Interviewer: The target is an HTH XRE-family like protein from Sulfobacillus thermotolerans, possibly just one domain of it, and the binder is a nanobody of 112 residues.

Target sequence: MADLHEAVQRVATLIDAAITARKDVSMNQIALYADVSNGYLSRIRRGMLSHPPSPEILKRLAPHLRVPYDELLRAAGYITSPRDIPEEMGVFLRAQRELADDDFRELVNYALYQLHKTQQKRESEVKA

Starting nanobody: EVQLVESGGGLVQAGGSLRLSCVASGITISGNRLAWYRQPPGNERDWVATILNDFTVYADSVKGRFTVSRDNAKNTLYLQMNSLEPEDTATYYCWDHNSDIWGQGTLVTVSS

A model of the two together, with the target as the first chain:
């Protein structure tokens, strides 16, 4: 409940900032180019949705907002990046879309290996 | 009723750092969308950064150099400006989205 509301507000914040930064096009023009209604984009921008826009809507908006699709997905809560590695999640999600399944599984396995190794190191340091 | 008061502006050499404050009254900064804008001399007001709780968005021109933060106990928004360039010279304003209230501004001058 609270996480969905926060996601709606984060998307609203990012999209409003993106539209505000565009002095060359209006919100109505962006809506037209992205094939979304003016009213729907206005509600997104104002944080008036009950759920974040779908990934498909965000994908259509991204080029016309000049905001990377990964950033829209992150704001909406469809992907999560730790503060210390926020950009790497975008690369990871692109890899998920573009790599063969076996290649992507190898990437995931390596990440799990590193997390396990990091946890073992932390536990050894606490006992020391 | 709602007031925003910026402070911390001044003269600084290029490459230097400066921290601006925006003290809010009449609203609580927690849960509100707040932003920093700047107006270079003789130019239009430009968006700098927006914050909603811990979520921040920055203009490309300031990413990696500027950081917005808040102190809810003091009802204060901050703008930490590092690696300042002469192009950052402007009057800096804070703005509350919901009330559409602006502060009076604080002048930052960056000399070479």
């Amino acid at each position: 409940m609270a996480d969905l509301h926060e996601a709606v507000q984060r998307v609203a914040t990012l999209i409003d900032a993106a539209i505000t930064a565009r002095k060359d096009v209006s919100m109505n023009q962006i809506a037209l180019y992205a094939d979304v209604s003016n009213g729907y984009l206005s509600r997104i921008r104002r944080g008036m949705l009950s759920h974040p826009p779908s990934p498909e809507i965000l994908k259509r908006l991204a080029p016309h907002l000049r905001v990377p699709y990964d950033e829209l997905l992150r704001a909406a809560g469809y992907i999560t990046s730790p503060r210390d590695i926020p950009e790497e999640m975008g690369v990871f999600l692109r890899a998920q879309r573009e790599l063969a399944d076996d290649d992507f599984r190898e990437l995931v396995n390596y990440a799990l290996y590193q997390l396990h190794k990091t946890q073992q190191k932390r536990e050894s340091e606490v006992k020391a | 009723e709602v007031q925003l008061v910026e402070s911390g502006g001044g003269l600084v050499q290029a490459g230097g750092s400066l921290r601006l404050s925006c003290v809010a009254s009449g609203i609580t900064i927690s849960g509100n969308r707040l932003a920093w804008y700047r107006q270079p001399p003789g130019n239009e007001r430009d968006w700098v950064a927006t914050i909603l709780n811990d979520f921040t968005v920055y203009a490309d021109s300031v990413k990696g150099r500027f950081t917005v933060s808040r102190d809810n106990a003091k009802n204060t928004l901050y703008l930490q400006m590092n690696s300042l360039e002469p192009e950052d010279t402007a009057t800096y304003y804070c703005w509350d989205h919901n009330s559409d209230i602006w502060g009076q501004g604080t002048l930052v001058t960056v000399s070479s």

Numbering runs sequentially along each chain, without an antibody scheme. How does the starting design sit?

Designer: Every structure and binding outcome here is predicted, and none is measured. The nanobody lies mainly along a helical stretch of the target, from Gln9 to Ala21. In CDR1, its Arg33 touches the target's Ala12 and Thr13, forms a salt bridge with Asp16, and hydrogen-bonds to Thr13 and the backbone of Arg45.

In CDR2, Thr50 rests on the target's Thr13, Leu52 on Gln9, Phe55 on Arg10, Thr13, Leu14 and Ala75, and Val57 on Leu14 and Ala17. From the framework, Trp47 covers the target's Ala17, Thr20 and Ala21, while Asp46 pairs with Lys23 in a target loop.

Interviewer: The first step puts alanine in place of the nanobody's Arg33. Which binds more strongly, the variant or the starting design?

Designer: The starting design, by a wide predicted margin. The variant has no reliable placement on the target. A methyl group can supply neither arginine's salt bridge nor its hydrogen bonds, which probably explains the loss.

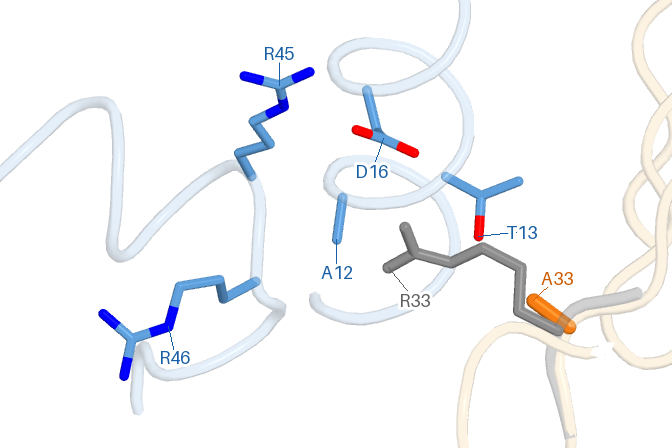
Alanine in place of Arg33, overlaid on the earlier pose near target Thr13, Asp16 and Arg45, with the old side chain gray, the new one orange and target residues blue. These views use one predicted model apiece and draw its polar contacts as dashes; the text follows the consensus of the predictions, so the two can differ.

Interviewer: Does tryptophan in place of Arg33 improve binding?

Designer: No, predicted binding declines sharply, again without a trustworthy pose. Tryptophan is large and can donate a hydrogen bond, but it is rigid and uncharged. Bulk alone seems no substitute for arginine.

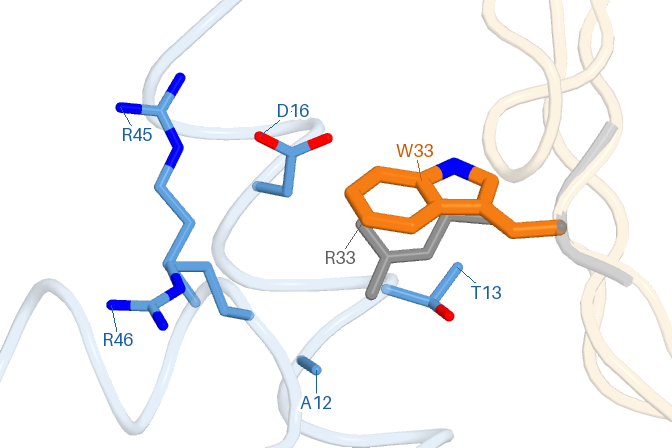
Tryptophan in place of Arg33, overlaid on the earlier pose near target Thr13, Asp16 and Arg45.

Interviewer: What is your verdict on asparagine in place of Thr50, in CDR2?

Designer: Favourable; predicted binding goes up. Threonine only leans on the target's Thr13, whereas the asparagine amide hydrogen-bonds to that residue's backbone and to Asp16. Arg33 gives up its packing on Thr13 and its salt bridge to Asp16, so the new bonds apparently outweigh those losses. The Asn50 design becomes the current lead.

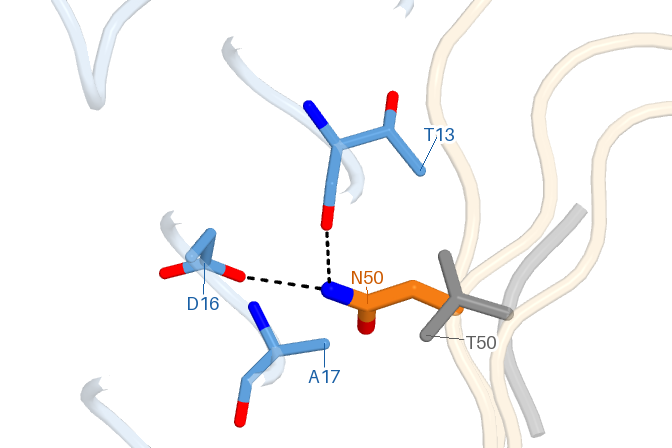
Asparagine in place of Thr50, beside target Thr13, Asp16 and Ala17.

Interviewer: Would threonine in place of Arg33 make that a stronger or weaker candidate?

Designer: Much weaker, the prediction suggests, with no dependable pose. Even without its salt bridge, arginine touches the target's Ala12 and hydrogen-bonds to Thr13 and the Arg45 backbone. Threonine is probably too short to span those sites.

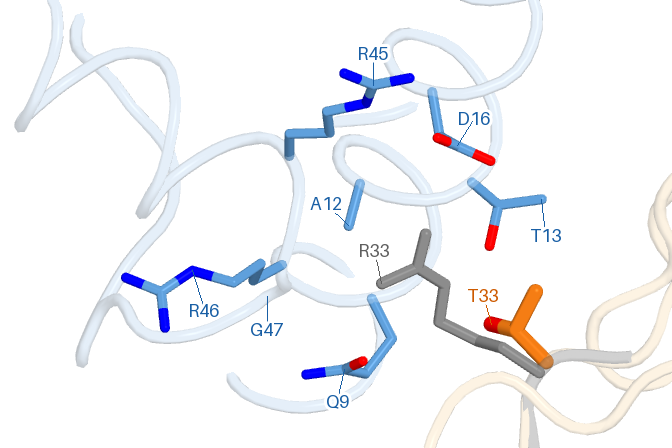
Threonine in place of Arg33, overlaid on the earlier pose near target Ala12, Thr13 and Arg45.

Interviewer: How does leucine in place of Asn50 rank against the current lead?

Designer: The lead is expected to bind far more strongly, and the variant's placement is uncertain. Leucine resembles asparagine in size, but its side chain cannot hydrogen-bond to the target's Thr13 backbone or Asp16. A greasy group beside that carboxylate is likely a poor match.

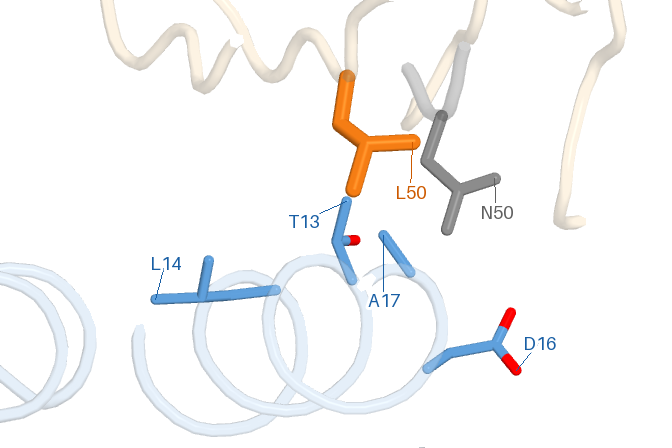
Leucine in place of Asn50, beside target Thr13, Leu14, Asp16 and Ala17.

Interviewer: Is binding improved by tyrosine in place of Phe55, also in CDR2?

Designer: Yes, predicted binding improves. Both rings lie against the target's Arg10, Thr13 and Leu14, and the added hydroxyl shows no new hydrogen bond, so the contacts don't explain the gain. Tyr55 joins Asn50 in the current lead.

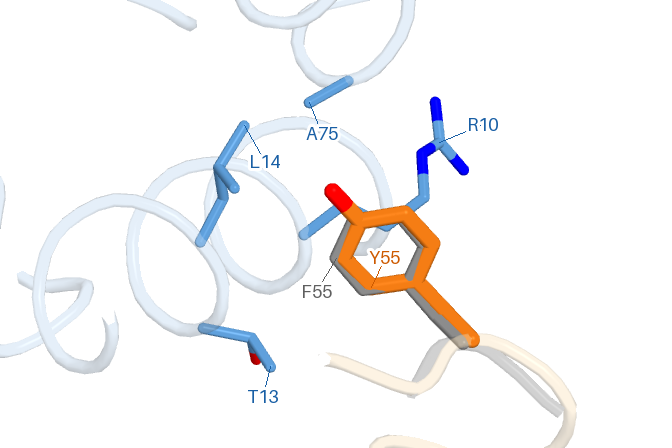
Tyrosine in place of Phe55, beside target Arg10, Thr13, Leu14 and Ala75.

Interviewer: How do you judge glutamine in place of Leu52?

Designer: Strongly unfavourable; predicted binding drops and the pose becomes unreliable. The nanobody's leucine sits against the target's Gln9 and Arg10. Those residues have polar tips but hydrocarbon stems, which may suit a nonpolar neighbour better than a flexible amide.

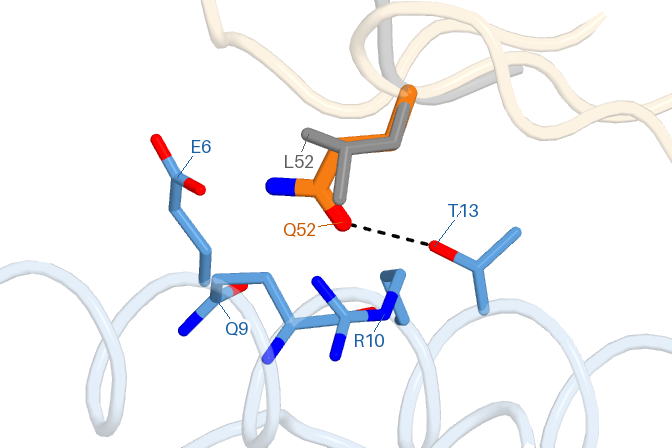
Glutamine in place of Leu52, beside target Glu6, Gln9, Arg10 and Thr13.

Interviewer: Is the candidate stronger or weaker with arginine in place of Tyr55?

Designer: Far weaker, as modelled, and no convincing pose emerges. The mutation removes the ring covering the target's Arg10, Thr13 and Leu14. It also brings a positive charge near Arg10, so lost packing and repulsion could both contribute.

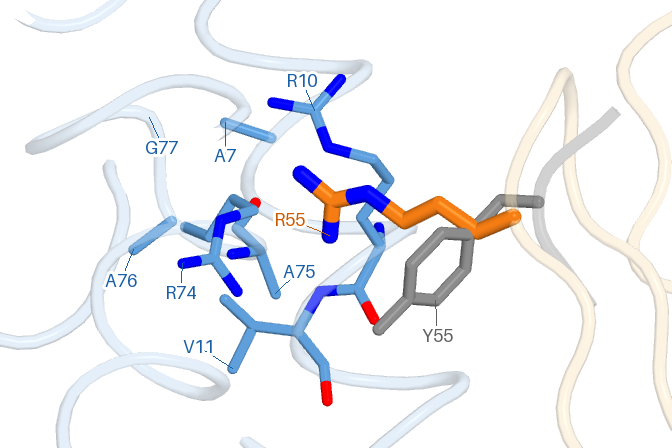
Arginine in place of Tyr55, overlaid on the earlier pose near target Arg10, Val11, Arg74 and Ala75.

Interviewer: Rank tyrosine in place of Leu52 against the current lead. Which binds more strongly?

Designer: The variant appears stronger in the prediction. Where leucine touches the target's Gln9 and Arg10, tyrosine lies against Glu6 and Gln9 and hydrogen-bonds to Glu6.

The nanobody's Arg33 rearranges too. It loses hydrogen bonds to Thr13 and the backbones of Ala12 and Arg45, gains them to Gln9 and the Arg46 backbone, and now rests against Arg46. The benefit could come from the ring, its hydroxyl or that shift. The current lead now carries Asn50, Tyr52 and Tyr55.

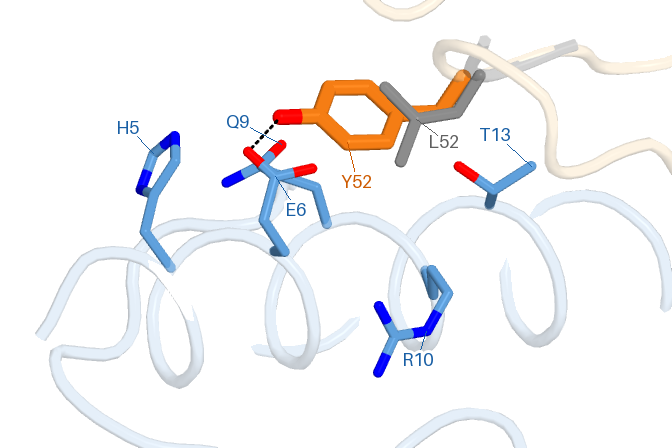
Tyrosine in place of Leu52, beside target Glu6, Gln9 and Arg10.

Interviewer: Compared with that lead, does threonine in place of Tyr55 improve binding?

Designer: No, computed binding falls steeply. Threonine keeps contact with the target's Thr13 but reaches neither Arg10 nor Leu14. It has a hydroxyl, as tyrosine does, so the broad ring looks like the missing ingredient.

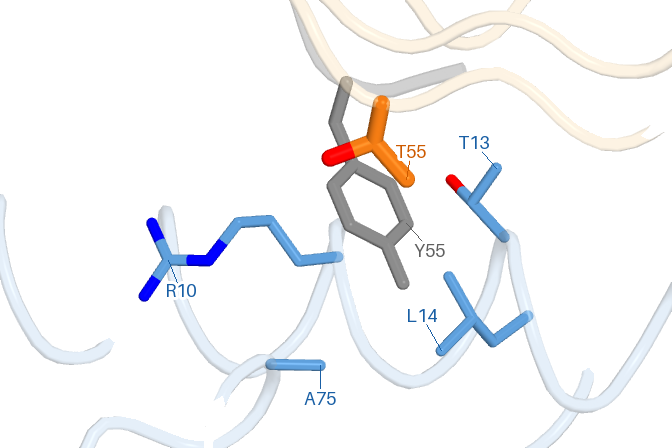
Threonine in place of Tyr55, beside target Arg10, Thr13, Leu14 and Ala75.

Interviewer: What verdict would you give isoleucine in place of Val57, in CDR2?

Designer: Unfavourable; predicted binding goes down. Valine fits against the target's Thr13, Leu14 and Ala17, while isoleucine keeps only the latter two. One extra carbon yields less contact, which suggests a snug spot with little room to spare. Valine stays.

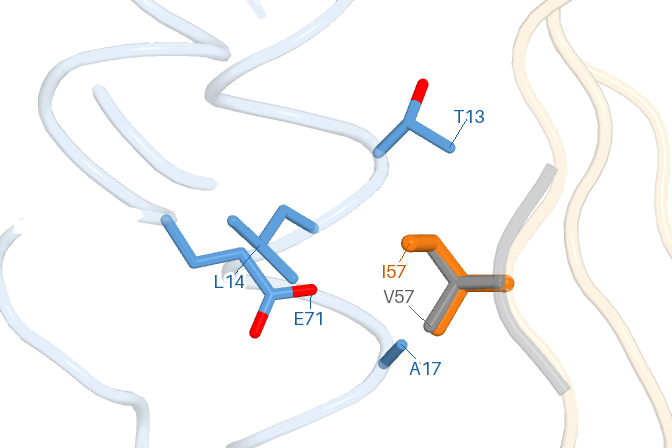
Isoleucine in place of Val57, beside target Thr13, Leu14, Ala17 and Glu71.

Interviewer: Would phenylalanine in place of Tyr55, restoring the original residue, be stronger or weaker?

Designer: Neither; the predictions look equivalent. Phenylalanine covers the target's Arg10, Thr13 and Leu14 as tyrosine does, and also touches Ala75. Tyrosine's earlier advantage doesn't show now that Tyr52 is present, so the ring seems a safer lesson than the hydroxyl. The current lead keeps Tyr55.

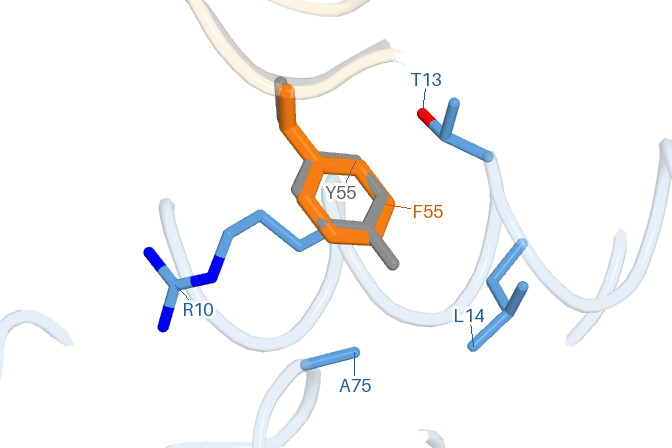
Phenylalanine in place of Tyr55, beside target Arg10, Thr13, Leu14 and Ala75.

Interviewer: Which ranks higher, the current lead or a variant with asparagine in place of Arg33?

Designer: The lead, with far stronger predicted binding. Its arginine touches the target's Gln9, Ala12 and Arg46, hydrogen-bonding to Gln9 and the Arg46 backbone. Asparagine can form hydrogen bonds but probably cannot reach across that gap, and its pose is doubtful.

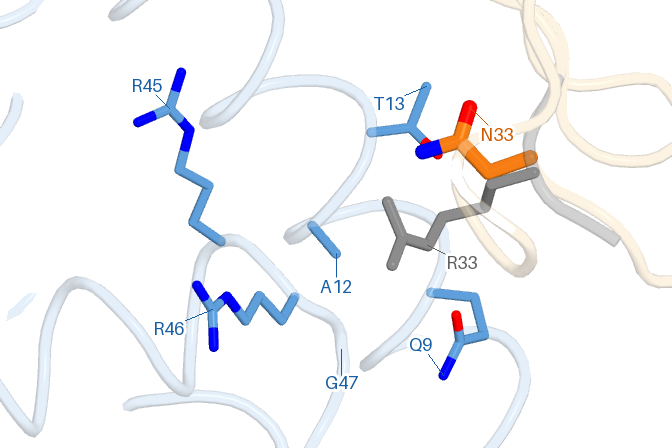
Asparagine in place of Arg33, beside target Gln9, Ala12 and Arg46.

Interviewer: Does the version with serine in place of Tyr52 bind better?

Designer: No, it is predicted to bind much worse. Serine touches only the target's Thr13, abandoning Glu6 and Gln9. The nanobody's Asn53 also loses its hydrogen bond to Glu6, and Arg33 no longer rests against Gln9 or Arg46. The ring may therefore help position its neighbours.

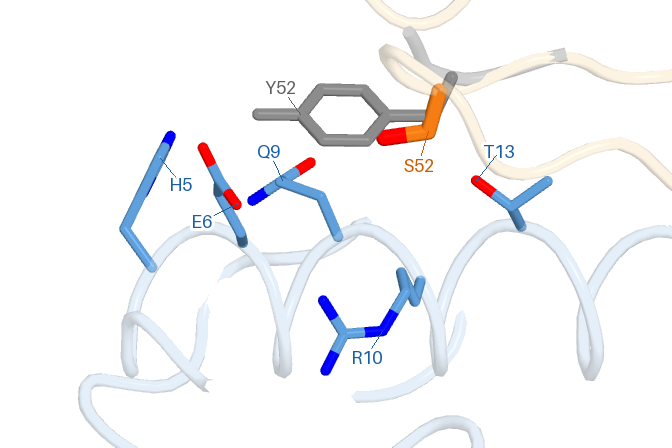
Serine in place of Tyr52, beside target Glu6, Gln9 and Thr13.

Interviewer: What do you make of glutamine in place of Arg33?

Designer: Very unfavourable for predicted binding, with no settled pose. Glutamine is longer than asparagine, yet still shorter than arginine and neutral. It presumably cannot reproduce the guanidinium group's bonds to the target's Gln9 and Arg46 backbone.

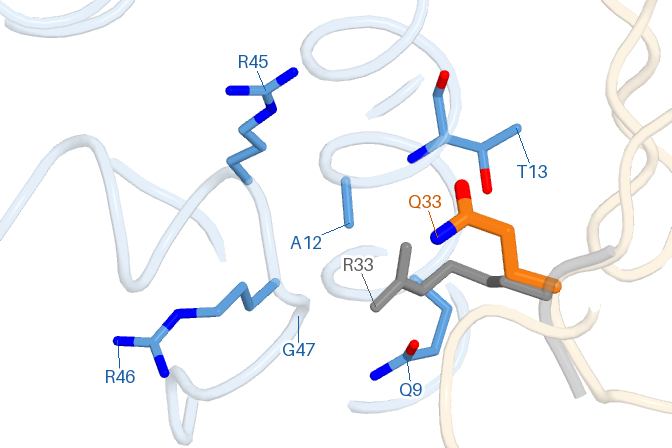
Glutamine in place of Arg33, overlaid on the earlier pose near target Gln9, Ala12 and Arg46.

Interviewer: With both tyrosines now present, is threonine in place of Arg33 a stronger or weaker candidate?

Designer: Much weaker, going by the prediction, and again it cannot be placed reliably. Arginine's partners on the target have changed to include Gln9 and Arg46, but a short, branched side chain seems no better able to reach them.

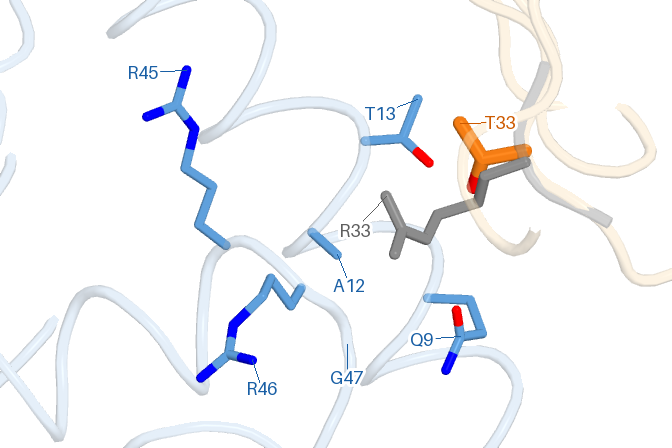
Threonine in place of Arg33, overlaid on the earlier pose near target Gln9, Ala12 and Arg46.

Interviewer: Rank phenylalanine in place of Tyr52 against the current lead.

Designer: They look equivalent in predicted binding. Phenylalanine lies against the target's Glu6 and Gln9 and adds Arg10. The hydrogen bonds to Glu6 from both position 52 and Asn53 disappear at no evident net cost, which points to ring packing as the main contribution. Tyr52 remains.

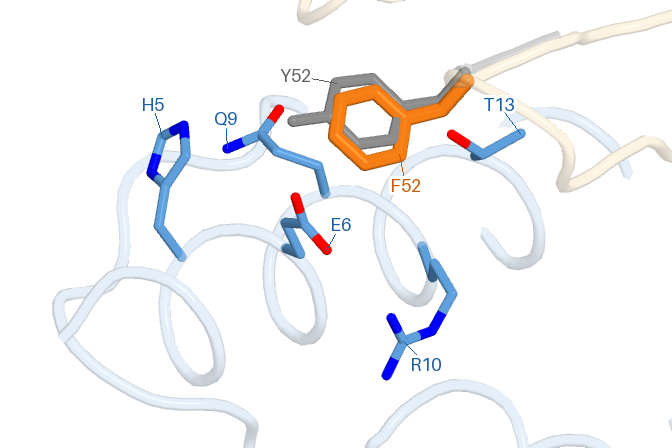
Phenylalanine in place of Tyr52, beside target Glu6, Gln9 and Arg10.

Interviewer: Is there an improvement with glutamate in place of Tyr52?

Designer: No, expected binding declines greatly, and no credible pose is found. Glutamate removes the ring that covers the target's Glu6 and Gln9 and sets a negative charge near Glu6. Repulsion may contribute, though neutral glutamine and serine also fare badly here.

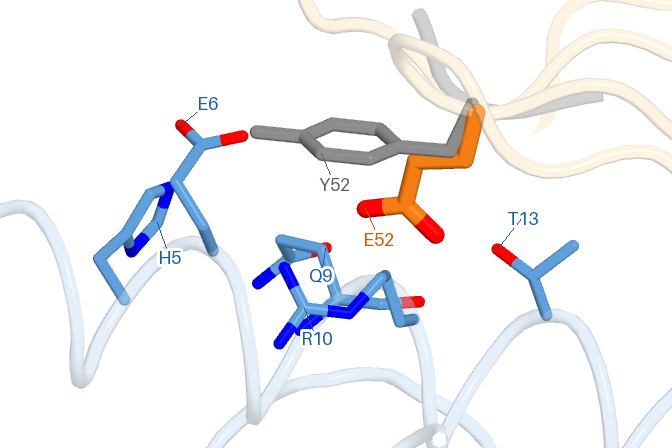
Glutamate in place of Tyr52, overlaid on the earlier pose near target Glu6, Gln9 and Arg10.

Interviewer: And your verdict on tryptophan in place of Arg33, this time in the current lead?

Designer: Heavily unfavourable; predicted binding goes down, and the pose is unresolved, as with tryptophan in the starting design. A stiff indole probably cannot follow arginine's path past the target's Ala12 to bond with Gln9 and the Arg46 backbone.

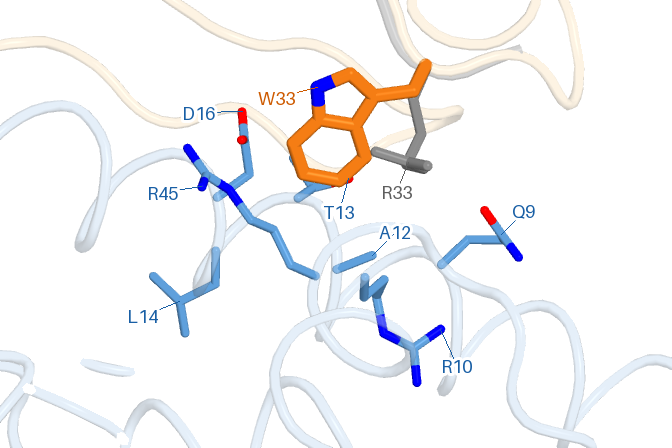
Tryptophan in place of Arg33, overlaid on the earlier pose near target Gln9, Ala12 and Asp16.

Interviewer: Which design comes out best overall?

Designer: The one with asparagine in place of Thr50, tyrosine in place of Leu52 and tyrosine in place of Phe55. It is predicted to bind far better than the starting design, with a confidently modelled interface.

Its sequence is: EVQLVESGGGLVQAGGSLRLSCVASGITISGNRLAWYRQPPGNERDWVANIYNDYTVYADSVKGRFTVSRDNAKNTLYLQMNSLEPEDTATYYCWDHNSDIWGQGTLVTVSS

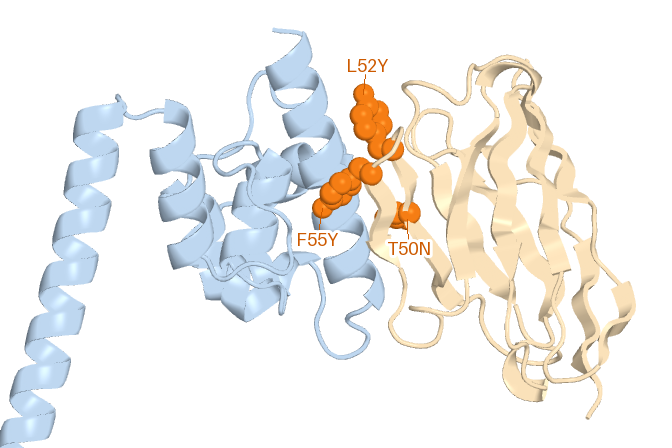
The whole final complex, with the target pale blue, the nanobody pale orange and the side chains that differ from the start as orange spheres.

Interviewer: What does this target want from a binder?

Designer: The predictions favour a mix of polar anchors and close packing along its helical face. They favour arginine at binder position 33, reaching the target's Gln9 and Arg46 backbone, and asparagine at 50, bonding to Asp16 and the Thr13 backbone. Aromatic rings suit 52, over Glu6 and Gln9, and 55, over Arg10, Thr13 and Leu14, with phenylalanine matching tyrosine at either position when swapped singly in the best design. Compact valine suits 57.

The nanobody's Tyr37, Asp46, Trp47 and His97 also contact the target, but no step tests them. The predictions argue against every replacement tried for Arg33, leucine at 50, small or flexible polar and charged side chains at 52 and 55, and the extra bulk of isoleucine at 57.